The target is an isochorismatase-like domain-containing protein: MGYGLMLVDVQRNMLDGETAIEGAAAFRDTMSGLLERAREARIPIVHVQNDGDPGDPDEPGTPGWEFVFRPLPGEPVVRKDVTNTFESNPALADVLHAMGVSTLIVAGLQSEYCIQATALGALERGFDVIVPADGHATYDDAEPAAEISERVAIELAAEGVTIVDLVELRFD

The starting binder is a nanobody of 115 residues: QLQLVESGGGLVQAGGSMRLSCAASRNIDSYRVGWHRQAPGKQRELVAKISGRYTYYADSVKGRFTISRDNTKNTVYLQMNSLKVEDTAVYYCAADRGYSRTVYWGQGTQVTVSS

Folding the sequences together gives this model.
Amino acid sequence: MGYGLMLVDVQRNMLDGETAIEGAAAFRDTMSGLLERAREARIPIVHVQNDGDPGDPDEPGTPGWEFVFRPLPGEPVVRKDVTNTFESNPALADVLHAMGVSTLIVAGLQSEYCIQATALGALERGFDVIVPADGHATYDDAEPAAEISERVAIELAAEGVTIVDLVELRFD
Amino acid sequence: QLQLVESGGGLVQAGGSMRLSCAASRNIDSYRVGWHRQAPGKQRELVAKISGRYTYYADSVKGRFTISRDNTKNTVYLQMNSLKVEDTAVYYCAADRGYSRTVYWGQGTQVTVSS
């Protein structure tokens, strides 16, 4: 029953301004509600910050690199520059286990990149993993963003990740 | 700046196979990478795209072409089977990130399918 929340790449470049995803306001509200629930439940919360390359909207030190939601004291921040958070942070799994986390809730952006890679990375490291069906998003591409996100959820479920709607998620 | 170099094009008989490679100058783990083609007198069209594990194929190539990536070699491949004369085109590799307006293009490689 040891839950932890990983908010992955919830940064301004993808939720504010010209580079924002379609439906950014609704997704921001969803992430705000999830974060608030996690804080009220007093479960460990890890904020994951992606470091983009020079010239990218999420280049370190730029406005787009900044978190949408400010981490509070006691909420660790980890950084990464590849899709799998655990690859950039080799000690993170041990830290989370030491904090009593056995089940990780993984939410944020982008569905087919950092969410998928980080969720699978967590499975490989012995966590039970939950990805809320409405807790990840991405950009339109050759197919609509919603179709991409749905296919990622199906693929994650096939690998053993638990997919549930946020309204059905219980960790308090 | 990300640089892309295509290779593997050439002349092939209809029904044959060919594998194109797109070598990137740096890690492409977080990039959407696609193959486009432009036949003489036609507009450039998306053929196949890979985004993480997610793949997309144009209807004209489904079941015949396979896109894949090897991030350890910073390379994306297009395996083209059962080639048809109408597949004759210059094939271009392109990469972008969803949050970037910049699209990086290779210089292209010619694929010619003879009857």

The site consists mostly of target loops and is rich in acidic side chains. In the starting complex, the binder's Arg26 (CDR1) and Arg97 (CDR3) pair with target Asp53, while binder Tyr99 lies against target Met14, Pro57, Asp58 and Tyr139. CDR1 also meets target Thr83, Tyr113 and Asp141, and CDR2 covers the target loop from Asp141 to Glu143 along with nearby helices.

Residues are numbered sequentially along each chain, without an antibody scheme. All structures and binding outcomes here are computed predictions, and experiments might show something different.

The first mutant has valine in place of Ile28, in CDR1, and the binder ends up with better predicted binding than the starting design. Neither side chain keeps a steady contact with the target. Valine is branched and hydrophobic like isoleucine but one carbon smaller, and the contacts do not explain why that helps. This mutant becomes the parent, the design on which further changes are made.

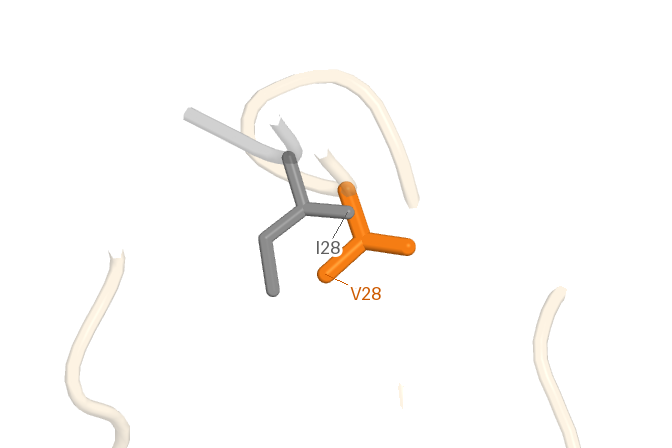
Valine (orange) in place of Ile28 (gray), with no target residue, blue in other close-ups, near enough to be drawn. These views use one predicted model apiece and draw its polar contacts as dashes; only those that persist from model to model count as bonds in the text.

Glutamate in place of Tyr56, applied to the parent's CDR2, yields a looser predicted binder. The tyrosine rests against target Ala142 and Glu143, whereas the glutamate finds no lasting partner. Binder Tyr31 and Arg32 also lose hydrogen bonds to the target. Giving up the ring's packing and putting a negative charge beside an acidic loop may both contribute. The parent keeps Tyr56.

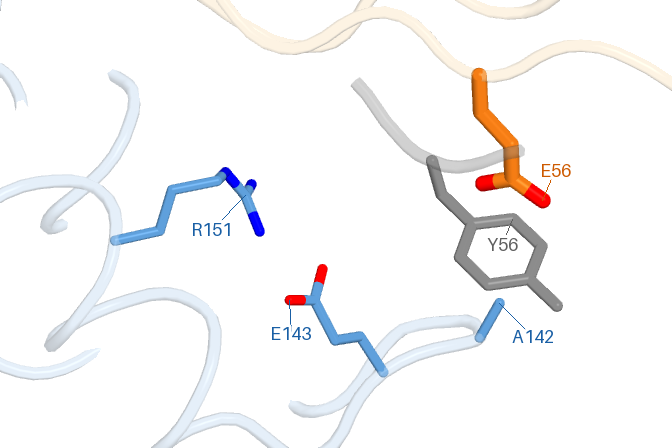
Glutamate in place of Tyr56, with target Ala142, Glu143 and Arg151.

Introduce arginine in place of Tyr54, also in CDR2, and what you get is a large decline in predicted binding. The tyrosine lies against target Glu112, Ile148 and Arg151 and hydrogen-bonds to Glu143 and Arg151. Arginine forms a salt bridge with Glu143, but it gives up Glu112 and Ile148 and brings its positive charge against Arg151. In this pose, the salt bridge seems a poor exchange for the ring, and the change is dropped.

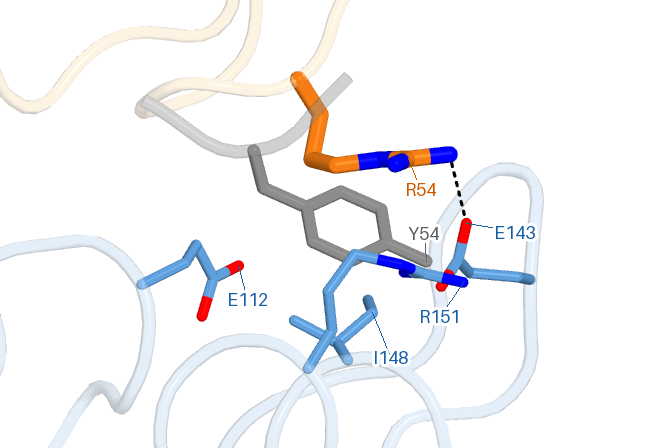
Arginine in place of Tyr54, with target Glu112, Glu143, Ile148 and Arg151.

The bottom line on glycine in place of Arg32, glutamate in place of Tyr56 and threonine in place of Val103, one in each CDR, is that predicted binding is about the same. Arg32's salt bridge to target Asp141 and hydrogen bond to the Asp140 backbone give way to a backbone hydrogen bond from glycine to target Tyr113. Binder Glu56 only grazes target Ala142, and position 103 stays out of steady contact. A new salt bridge from binder Arg97 to target Asp58 may offset some of the losses. The parent stays as it is.

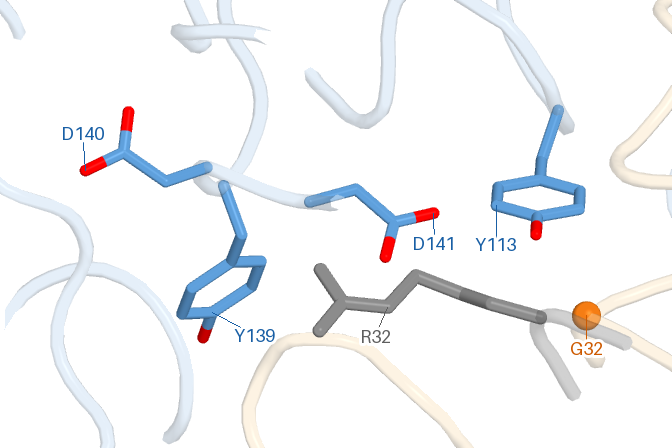
Glycine in place of Arg32, with target Tyr113, Tyr139, Asp140 and Asp141.

When the parent takes asparagine in place of Ser30, tyrosine in place of Arg32 and arginine in place of Tyr54, predicted binding is greatly weakened. The mutant cannot be placed reliably on the target, so its contacts are unknown. It lacks both the arginine that pairs with target Asp141 and the ring that covers target Ile148, while Ser30 has little contact to lose. Arg54 is already costly alone, but the shares of the CDR1 changes cannot be separated. None is kept.

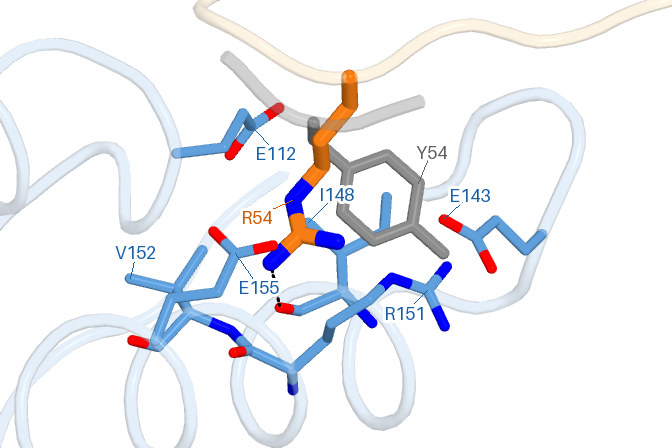
Arginine in place of Tyr54, with target Glu112, Glu143, Ile148, Arg151, Val152 and Glu155.

As for alanine in place of Ser51, in CDR2, the binder is predicted to end up binding worse. Both side chains touch target Tyr113, but only serine has a hydroxyl to hydrogen-bond with target Asp141. Binder Arg53 also slips off target Gln116. The missing hydrogen bond is the likeliest cause, and Ser51 stays.

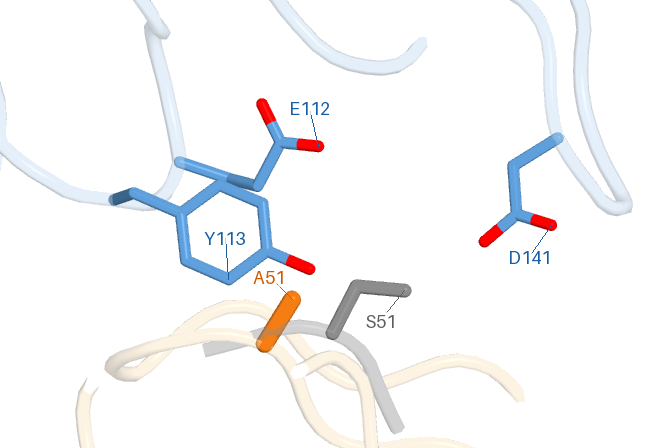
Alanine in place of Ser51, with target Glu112, Tyr113 and Asp141.

Proline in place of Asp29, glutamate in place of Gly52 and phenylalanine in place of Tyr56, applied together, yield a far looser predicted binder with no dependable docking position. In the parent, Asp29 and Gly52 only brush target Tyr113, and Gly52 is also near target Glu112. Proline could constrain CDR1, glutamate could crowd or repel Glu112, and phenylalanine removes a hydroxyl beside target Glu143. No single change can be blamed, and all are discarded.

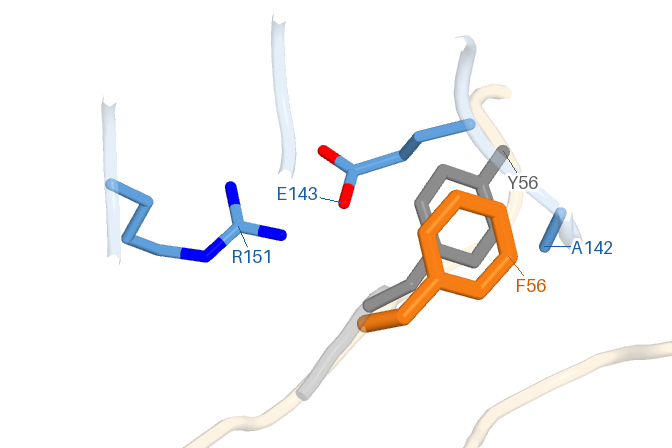
Phenylalanine in place of Tyr56, with target Ala142, Glu143 and Arg151.

Introduce phenylalanine in place of Asp29, glycine in place of Tyr54 and isoleucine in place of Gly98, and you get a steep fall in predicted binding. No trustworthy complex emerges. Glycine removes the ring that lies on target Glu112, Ile148 and Arg151, while the other changes add hydrophobic bulk where CDR1 and CDR3 make only light contact. Any of these could matter, and the parent is retained.

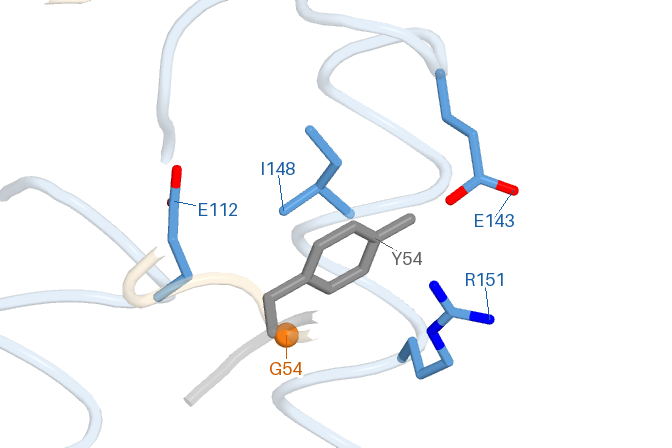
Glycine in place of Tyr54, laid onto the parent's pose, with target Glu112, Glu143, Ile148 and Arg151.

For proline in place of Gly98, in CDR3, the bottom line is that predicted binding is essentially unaffected. Proline settles against target Tyr139, which the glycine hardly reaches, but the neighbouring binder Tyr99 loses its own packing there. One contact appears simply to replace another, and the change is not taken into this parent.

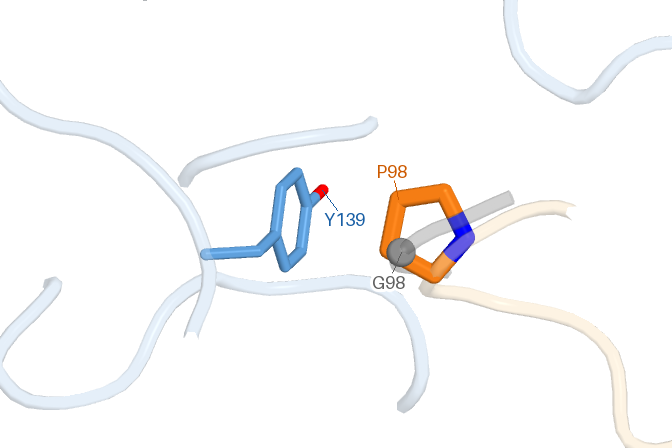
Proline in place of Gly98, with target Tyr139.

When glycine is put in place of Lys49, in CDR2, predicted binding is severely weakened. The lysine lies against target Asp141 and forms a salt bridge with it, and without it the binder has no well-defined placement. That charge pair is probably an anchor, although glycine may also loosen the binder's own backbone. Lys49 is kept.

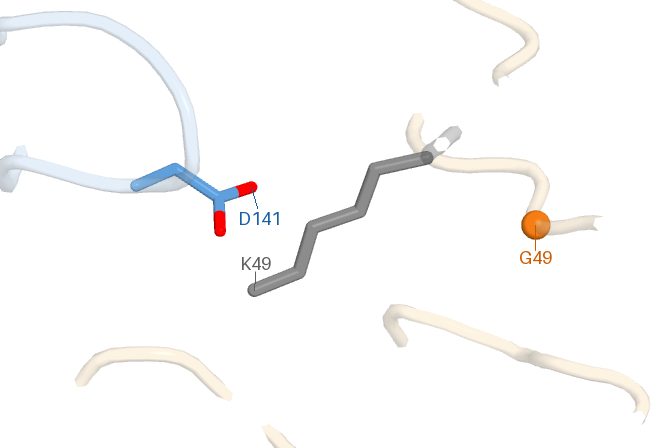
Glycine in place of Lys49, with target Asp141.

As for lysine in place of Tyr56, the binder ends up far worse in predicted binding. A positive charge might seem suited to target Glu143, yet no reliable bound arrangement is found. Since either charge at this position hurts as a single change, the ring's fit against target Ala142 and Glu143 probably matters more than charge in this parent. The lysine is dropped.

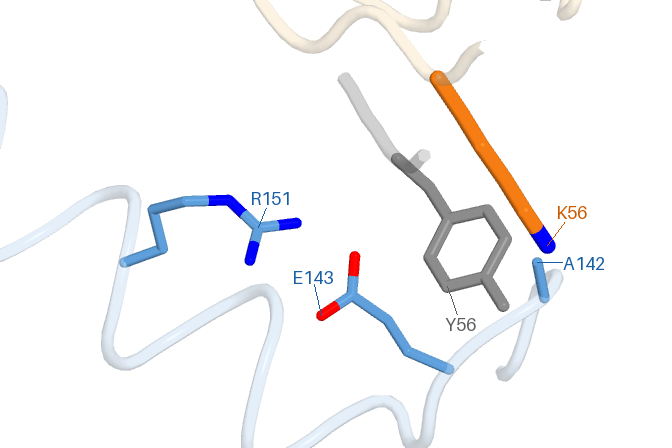
Lysine in place of Tyr56, with target Ala142, Glu143 and Arg151.

Leucine in place of Gly52, applied to CDR2, yields a much looser predicted binder whose position on the target is uncertain. The glycine just skims target Glu112 and Tyr113. There may be no room for a larger side chain, or the loop may need backbone angles that favor glycine. Either reading also fits the earlier mutant containing glutamate here, and Gly52 stays.

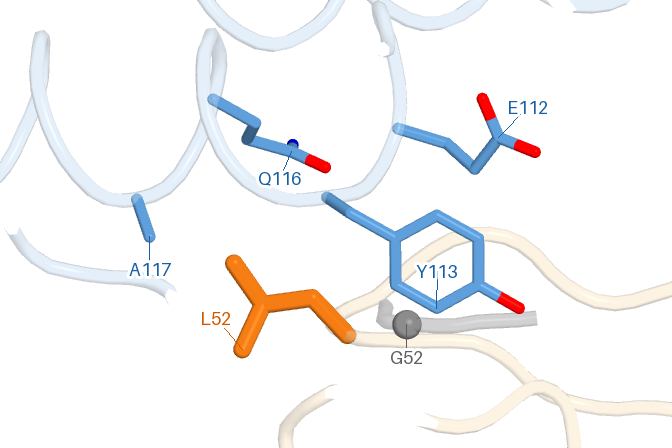
Leucine in place of Gly52, with target Glu112, Tyr113, Gln116 and Ala117.

Introduce serine in place of Arg53, the next residue in CDR2, and the result is a large drop in predicted binding. The long arginine side chain stretches across Gln116 and Leu120 on a target helix. Serine is presumably too short to do so, and it removes a positive charge facing an acidic site, though the mutant's complex is too uncertain to confirm either cause. The parent keeps Arg53.

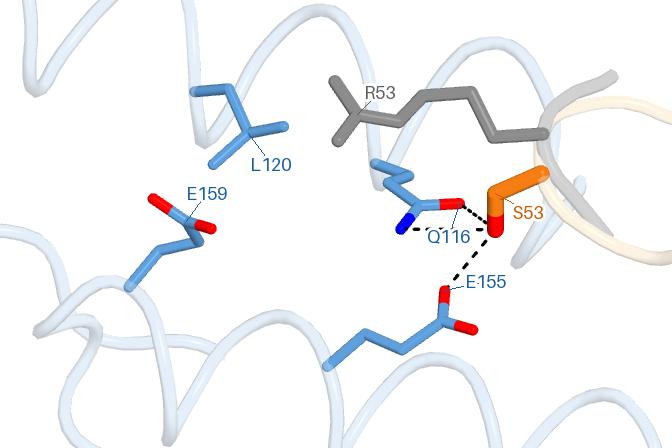
Serine in place of Arg53, with target Gln116, Leu120, Glu155 and Glu159.

The verdict on glutamate in place of Thr55, in CDR2, is poorer predicted binding. Threonine makes a backbone hydrogen bond to target Arg151, while glutamate holds no steady contact despite its complementary charge. Binder Tyr54 also loses its hydrogen bond to Arg151 and its packing against target Glu112, and binder Tyr56 comes off target Glu143. The change seems to unsettle this whole stretch of the loop and is not kept.

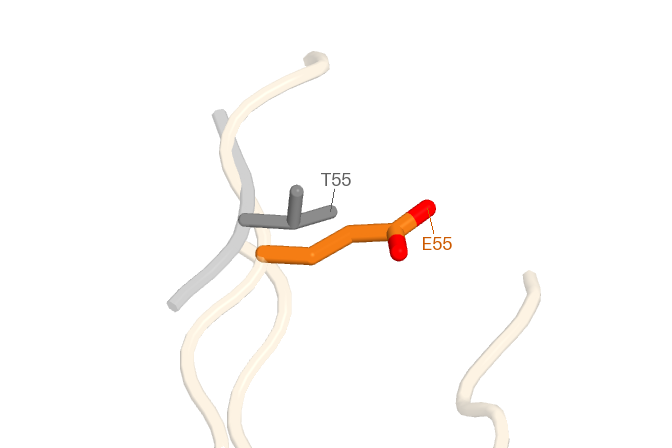
Glutamate in place of Thr55, with no target residue near enough to be drawn.

When asparagine in place of Arg32, proline in place of Arg53 and threonine in place of Val103 enter the parent together, predicted binding is sharply weakened, leaving no credible pose. The arginines that meet target Asp141, Gln116 and Leu120 are gone. Proline is the main suspect, because serine at that position is damaging alone and positions 32 and 103 change without net cost in another combination. This mutant does not isolate it, however, and nothing is carried forward.

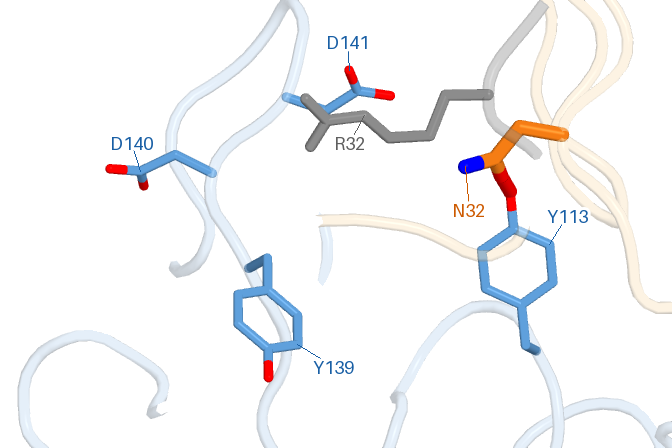
Asparagine in place of Arg32, with target Tyr113, Tyr139, Asp140 and Asp141.

As for tyrosine in place of Ser30, arginine in place of Tyr54 and asparagine in place of Tyr56, the binder ends up with better predicted binding, and its pose shifts. Where serine only grazes target Tyr113, Tyr30 nestles among target Asn50, Thr83, Tyr113 and Cys114 and hydrogen-bonds to Gln110. Also in CDR1, Arg26 gains contacts with target Asp53 and the Asp81 backbone, and Asn27 with target Val82.

CDR2 meanwhile gives up packing: Arg54 forms a salt bridge with target Glu143, and Asn56 scarcely reaches target Ala142. Since Arg54 alone is very unfavorable, a reasonable inference is that Tyr30 and the shifted pose make the CDR2 rings dispensable, but no mutant tests Tyr30 alone. All three changes pass into the new parent.

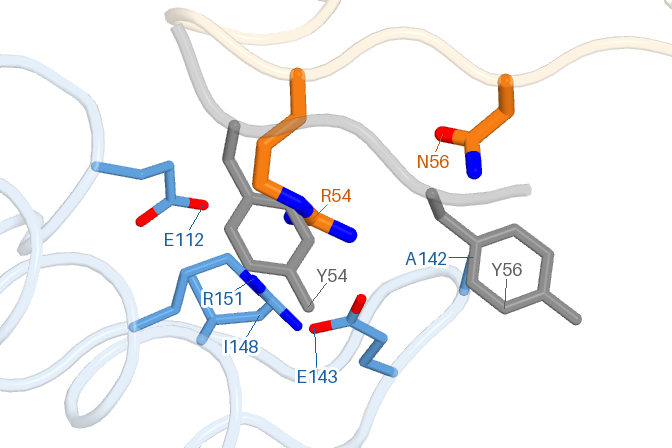
Arginine in place of Tyr54 and asparagine in place of Tyr56, with target Glu112, Ala142, Glu143, Ile148 and Arg151.

Proline in place of Gly98, applied to this parent, yields a tighter predicted binder. The glycine now has no steady contact, and proline fits against target Gln110 and Tyr113, which binder Tyr30 also touches. Binder Tyr99 gains a hydrogen bond to target Asn50 and packing against Asp58. Binder Arg97 trades a salt bridge with target Asp58 for one with Asp53, where binder Arg26 loses some packing. The same change is neutral in the earlier parent, so the shifted pose probably lets proline add contact without displacing Tyr99. Pro98 joins the parent.

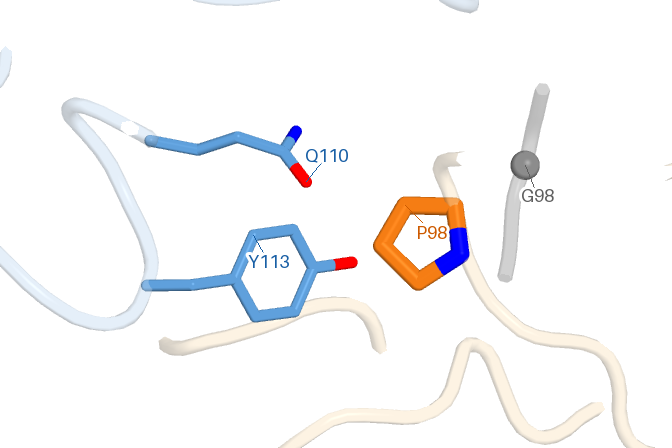
Proline in place of Gly98, with target Gln110 and Tyr113.

Introduce lysine in place of Tyr31, in CDR1, and what you get is a decline in predicted binding. The tyrosine's hydrogen bond to target Asp53 is replaced by salt bridges to Asp53 and Asp56, and some contacts appear elsewhere. However, binder Tyr30 loses its packing against target Asn50 and its hydrogen bond to Gln110. Disturbing that ring plausibly costs more than the new charge pairs return, and Tyr31 stays.

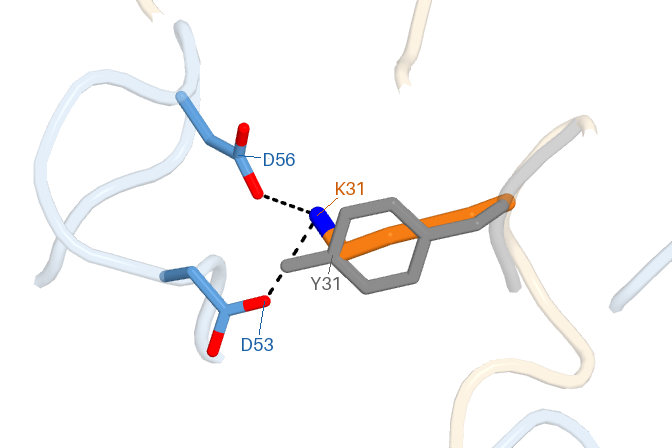
Lysine in place of Tyr31, with target Asp53 and Asp56.

The best design overall carries Val28, Tyr30, Arg54, Asn56 and Pro98. It is predicted to bind far better than the starting nanobody, and its interface is modelled with confidence.

Its sequence is: QLQLVESGGGLVQAGGSMRLSCAASRNVDYYRVGWHRQAPGKQRELVAKISGRRTNYADSVKGRFTISRDNTKNTVYLQMNSLKVEDTAVYYCAADRPYSRTVYWGQGTQVTVSS

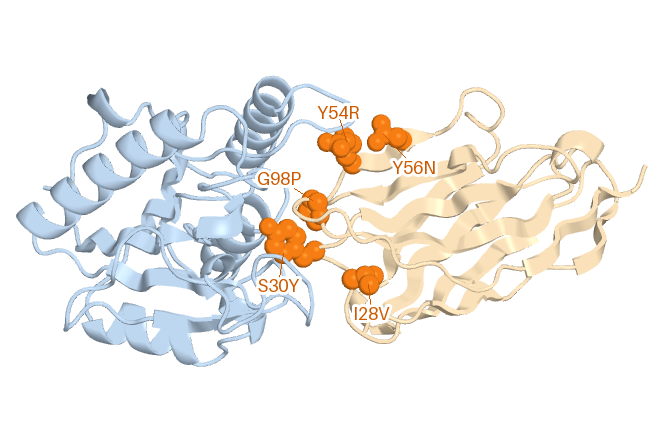
The whole final complex, with the target in pale blue, the binder in pale orange and the side chains that differ from the start as orange spheres.

The predictions favor a binder that combines ring packing around target Gln110 and Tyr113 with positive charges facing the acidic loops. Binder Tyr30 and Pro98 supply that packing, and Tyr99 extends it to target Met14, Pro57 and Tyr139. Binder Arg26 and Arg97 pair with the target's Asp53 loop, while target Asp141 is best served by lysine at binder position 49 and a small hydroxyl side chain at 51. Binder Arg32 pairs there too but appears more replaceable. The predictions also favor valine at 28, glycine at 52 and a long side chain such as arginine at 53.

They disfavor bulk at binder position 52, shortening 49 or 53, glutamate at 55 and lysine at 31. Tyrosines at 54 and 56 are preferred over every single replacement tried in the original pose, while arginine and asparagine serve there alongside Tyr30 in the shifted one. A new salt bridge is not expected to help by itself if it costs a well-seated ring, and a neutral change is worth testing again once the pose moves.